The target is the tRNA 5-methoxyuridine(34)/uridine 5-oxyacetic acid(34) synthase CmoB from Cellvibrionales.

Target sequence: MGVLYHRKSPLEHLQQLYNLLRPGGQIVLETLIVEGSNRYSIVPQGRYAKMRNVWFIPSVKTLISWLSRVGFIGVRLVDVSITSNGEQRKTNWMRYQSLEDFIMTDGSGRTLEGYPPPTRGVFIAEVPSQRSK

Starting minibinder: QSEEEREARIREAARRVIRLARKVAEAEEEEDDEDEEAREELQQEMLEAARELFRLLNPKGDFNSFTLVIFLDDGYIFSFELFSH

All structures and binding outcomes here are predicted, not measured.

What does E81D do to the starting binder, the first baseline?

Result: Predicted binding is about the same, so the baseline stays. Glu81, on the binder's second strand, forms a salt bridge with target Arg22, which the shorter Asp hardly reaches. That bridge appears dispensable.

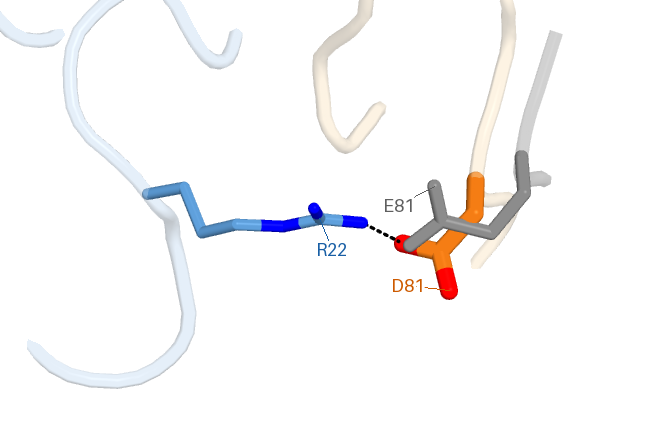
E81D beside target Arg22, with the old side chain gray, the new one orange and target residues blue. Here and below, any dashes link polar atoms that lie close in one sampled model; only those that persist from model to model count as bonds in the text.

How does I18E, in the binder's first helix, fare?

Result: This design is a far poorer predicted binder and is dropped. Ile18 rests against target Val28, Glu30 and Val122, whereas the mutant cannot be placed reliably. A carboxylate probably suits neither the greasy valines nor the acidic neighbor.

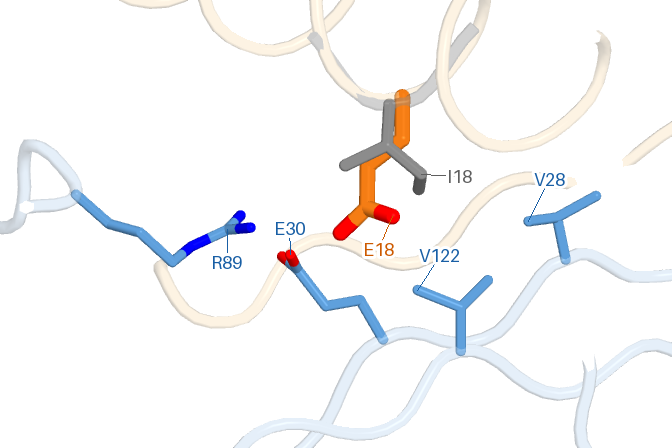
I18E overlaid on the baseline pose, with target Val28, Glu30, Arg89 and Val122.

What follows from I10Q, earlier in that helix?

Result: Predicted binding is weaker. Ile10 only grazes target Arg76, Val78 and Ile124, yet with Gln the docking becomes uncertain. Such light contacts explain little, though Ile may also support the binder's own fold.

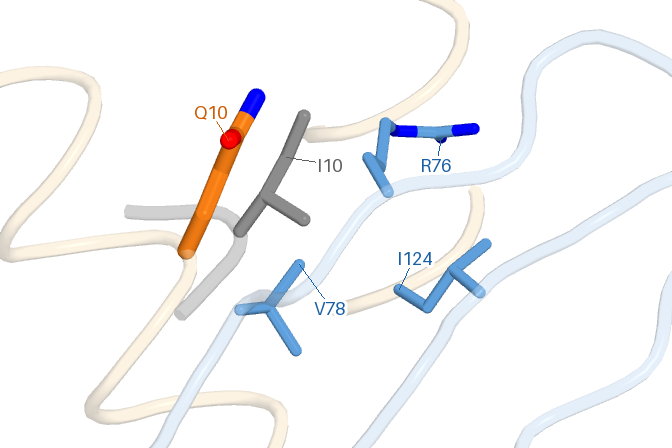
I10Q near target Arg76, Val78 and Ile124.

What if I18R is paired with the loop mutation D74L?

Result: The pair is far inferior by the score. No dependable binding arrangement emerges. Replacing the well-packed Ile18 with a charge seems a likelier cause than changing Asp74, which just brushes target Val3, but neither mutation is tested alone.

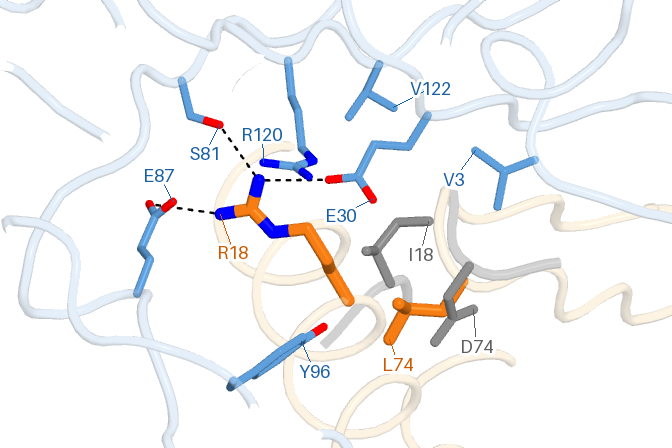
I18R and D74L among target residues including Val3, Glu30, Arg120 and Val122.

Does R11F, in the first helix, make a difference?

Result: By the score, hardly any. Phe lies against target Val78 as Arg does, suggesting that either a ring or an aliphatic stem serves here. Nearby, binder Arg15 trades its salt bridge with target Asp79 for a hydrogen bond to the Val78 backbone.

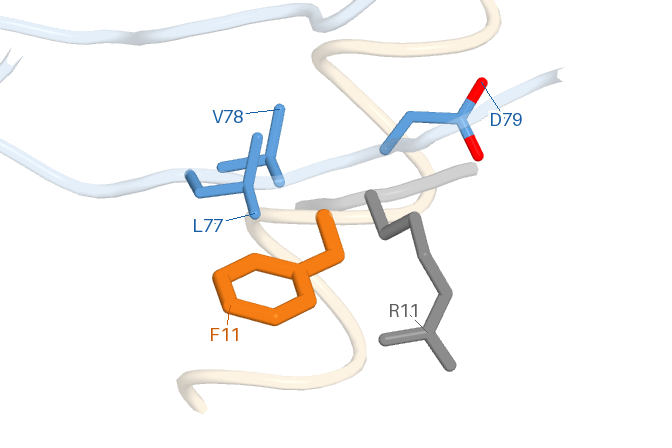
R11F with target Leu77, Val78 and Asp79.

How do R15Q and E81I perform together?

Result: Predicted binding is essentially unchanged. In the first helix, Gln15 replaces the salt bridge to target Asp79 with hydrogen bonds to that residue and the target's Val78 backbone, which may compensate. Ile81 gives up the bridge to target Arg22.

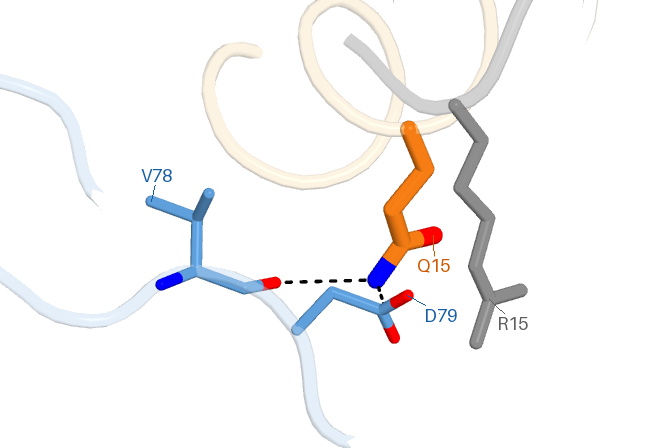
R15Q with target Val78 and Asp79.

What comes of combining A14D and D74S?

Result: Predicted binding is much weaker. Ala14, in the first helix, lightly touches target Val78 and Ile124, as Asp74 does target Val3, and the mutant has no trustworthy placement. A charge facing hydrophobic residues at position 14 is a plausible cause, though the mutations are not separated.

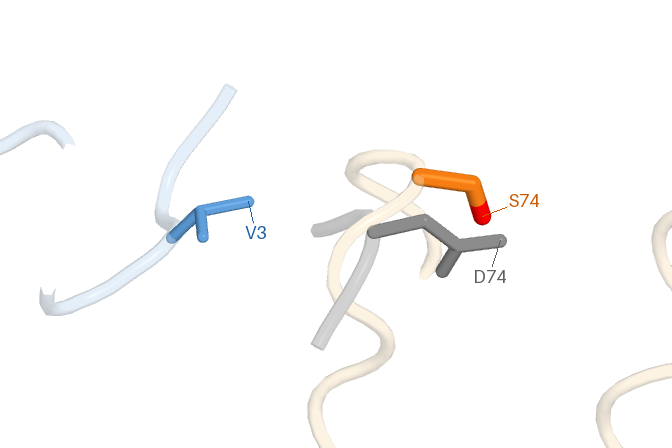
D74S superimposed on the baseline pose, beside target Val3.

And what about D74H alone?

Result: The design is comparable to the baseline by the score. Like Asp, His only skims target Val3, so this loop position seems to contribute little.

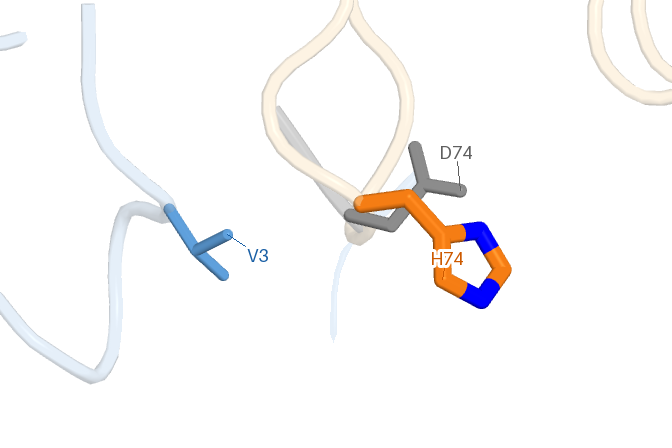
D74H beside target Val3.

What happens with L72S, in the binder's first strand?

Result: Predicted binding holds about level. Leu72 scarcely meets target Glu30, while Ser makes a backbone hydrogen bond with it and lies against target Tyr5 and Thr31. Losses elsewhere, including binder Leu68 against target Gln26, may offset these gains.

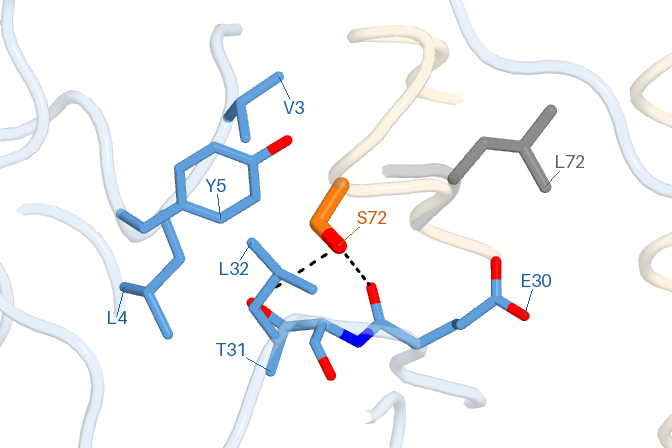
L72S, with the old binder overlaid on the new pose, near target residues including Tyr5, Glu30 and Thr31.

How does the first helix take R15Y with E26D?

Result: The design is a poorer predicted binder, and the starting sequence remains the baseline. Tyr15 leans on target Arg89 instead of bridging to Asp79. Asp26 forms a salt bridge with target Arg95, where Glu26 only grazes Lys90. The earlier Gln15 keeps contact with Asp79, so losing it altogether may matter, but either mutation could be responsible.

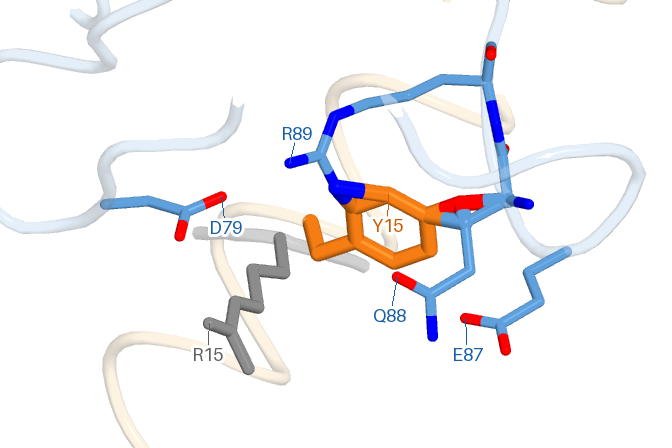
R15Y with target Asp79, Glu87, Gln88 and Arg89.

What is the effect of L57I together with F66Q?

Result: Predicted binding is stronger, and this design becomes the baseline. Ile57, in the second helix, retains Leu's contacts with target Gln26 and Ile124. On the first strand, Phe66 covers target Gly24, Gly25 and Gln26, while Gln66 touches only Gly24. Binder Ile10 also settles against target Val78. The contacts do not clearly explain the gain, and neither mutation can take sole credit.

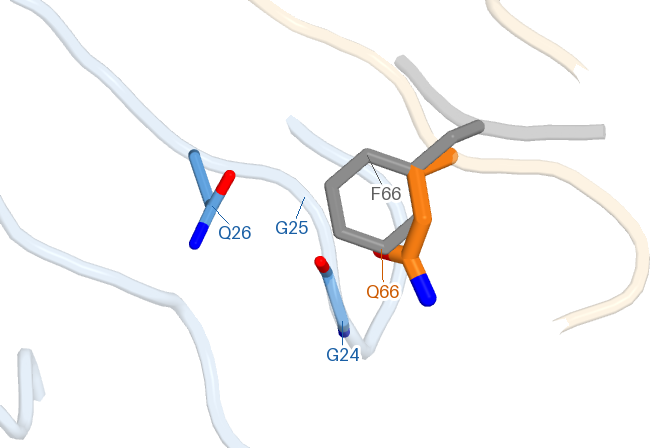
F66Q with target Gly24, Gly25 and Gln26.

Does the loop mutation D73H alter this baseline?

Result: It is a similar predicted binder and is not kept. His preserves the backbone hydrogen bonds to target Glu30 and the packing against Glu30, Thr31 and Arg120. Losing both Asp's salt bridge to Arg120 and its repulsion from Glu30 may roughly cancel out.

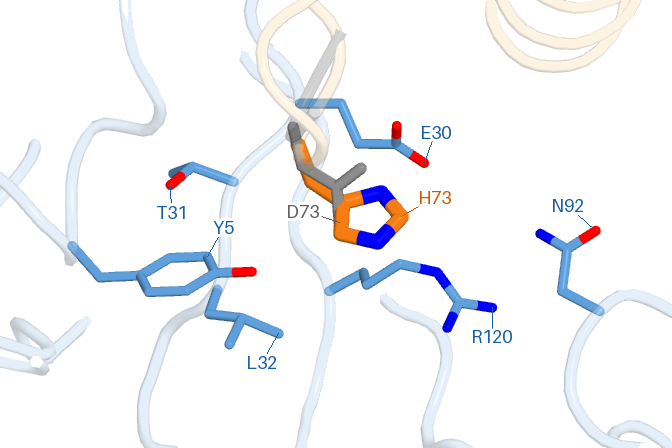
D73H among target residues including Glu30, Thr31 and Arg120.

Where do R22Y and D74L lead?

Result: Predicted binding barely moves, so the baseline stands. The binder's Arg22, in the first helix, forms a salt bridge with target Glu30. Tyr substitutes a hydrogen bond and packs against target Glu30 and Arg89, perhaps an even exchange, while Leu74 meets target Lys90.

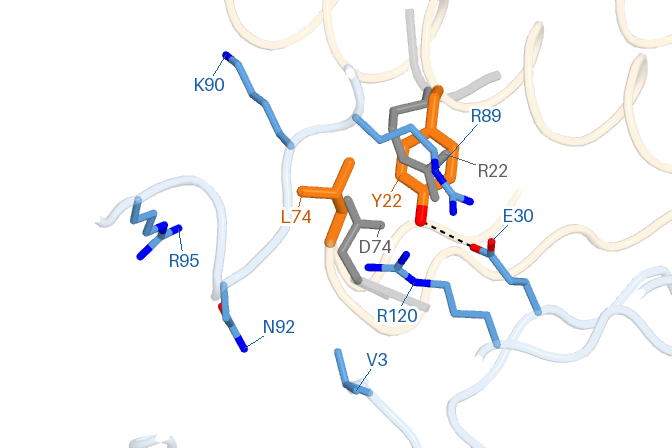
R22Y and D74L with target residues including Glu30, Arg89 and Lys90.

What does Q66V do on the first strand?

Result: The design is far inferior by the score. Contact moves from target Gly24 to Gly25, binder Asn58 loses its hydrogen bond to target Gln26, and binder Ile70 leaves target Val28. Since Phe is workable here, hydrophobicity alone is an unlikely cause; Val's short, branched shape may shift the strand.

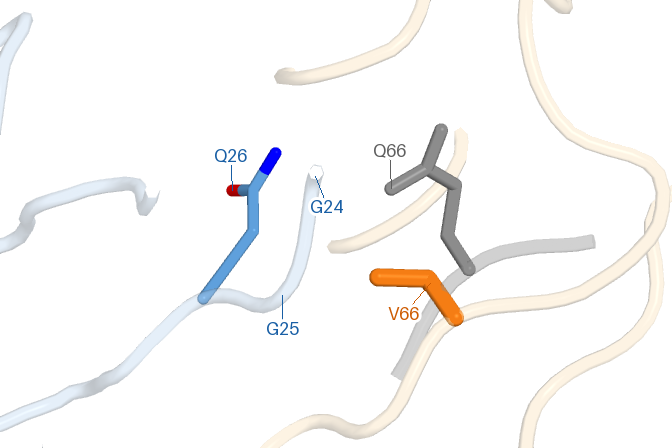
Q66V with target Gly24, Gly25 and Gln26.

How does A14N compare with the baseline?

Result: It is a much poorer predicted binder. Ala14 sits just within reach of target Val78 and Val122, whereas Asn presses against Val78. Together with the design containing A14D, this suggests a tight hydrophobic space that resists larger polar groups.

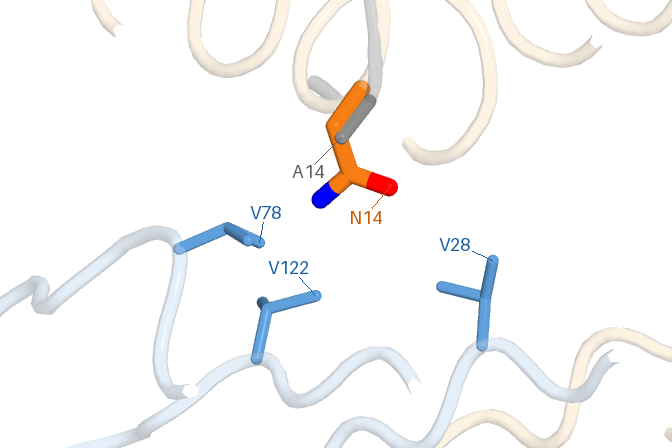
A14N with target Val28, Val78 and Val122.

What happens when I18V shortens a side chain by one carbon?

Result: Predicted binding is weaker. Val keeps the contact with target Val122 but loses Glu30, and binder Gln66 and Ile70 lose their packing on target Gly24 and Val28, respectively. Position 18 seems to need reach as well as hydrophobicity.

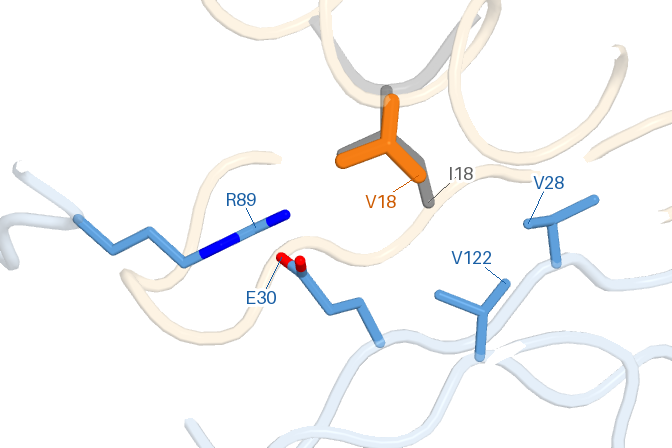
I18V with target Val28, Glu30, Arg89 and Val122.

How does I77H, on the second strand, turn out?

Result: The design is superior by the score and becomes the baseline. Ile77 lies against target Met1, which His only brushes. Binder Arg11 regains target Val78, while binder Asp73 loses its packing against target Arg120. A more polar residue may suit this spot, but the contacts leave the gain unexplained.

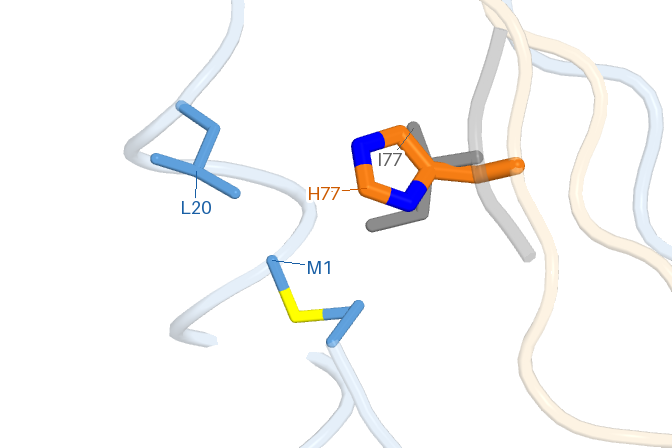
I77H with target Met1 and Leu20.

What do E29L and E30A, in the binder's first helix, change?

Result: Predicted binding is much the same, and neither is kept. Neither glutamate has a consistent partner on the target. Leu29 only grazes target Arg95 and Ala30 makes no lasting contact, so both positions appear peripheral.

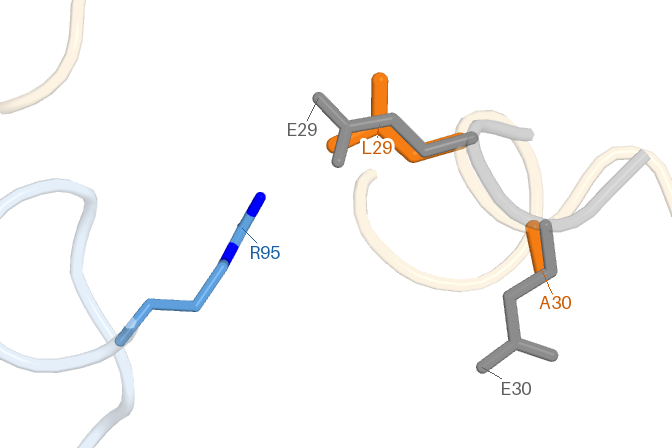
E29L and E30A with target Arg95.

The best design overall carries L57I, F66Q and I77H. It is a far better predicted binder than the start, with a confidently modelled interface.

Final sequence: QSEEEREARIREAARRVIRLARKVAEAEEEEDDEDEEAREELQQEMLEAARELFRLINPKGDFNSQTLVIFLDDGYHFSFELFSH

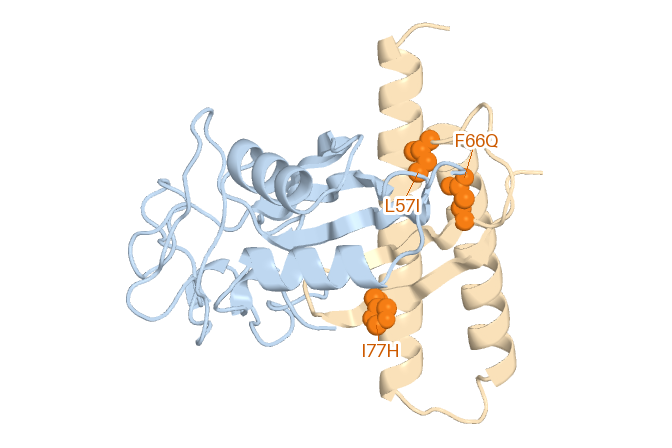
The final complex, with the target pale blue, the binder pale orange and side chains that differ from the start as orange spheres.

The predictions favor a binder that pairs a strand with the target's sheet and lays a helix alongside. Binder Thr67, Val69, Phe71 and Asp73 make backbone hydrogen bonds to target Gln26, Val28 and Glu30. Hydrophobic side chains accompany this pairing: binder Val69 on target Leu21, Ile70 on Val28, and Phe71 on Met1, Leu17, Ile27 and Leu29.

On the binder's first helix, the favored residues are a hydrophobic Ile10, a small Ala14 and a full-length Ile18, facing the target patch around Val78 and Val122. Binder positions 15 and 22 supply polar partners for target Asp79 and Glu30, with hydrogen bonds apparently serving about as well as salt bridges. Ile57 with Gln66 is favored as a pair, and His is preferred to Ile at 77, while positions 11, 72, 73, 74 and 81 tolerate some change. The predictions argue against Gln at 10, larger polar residues at 14, charge or shortening at 18, Val at 66, and Tyr15 combined with Asp26.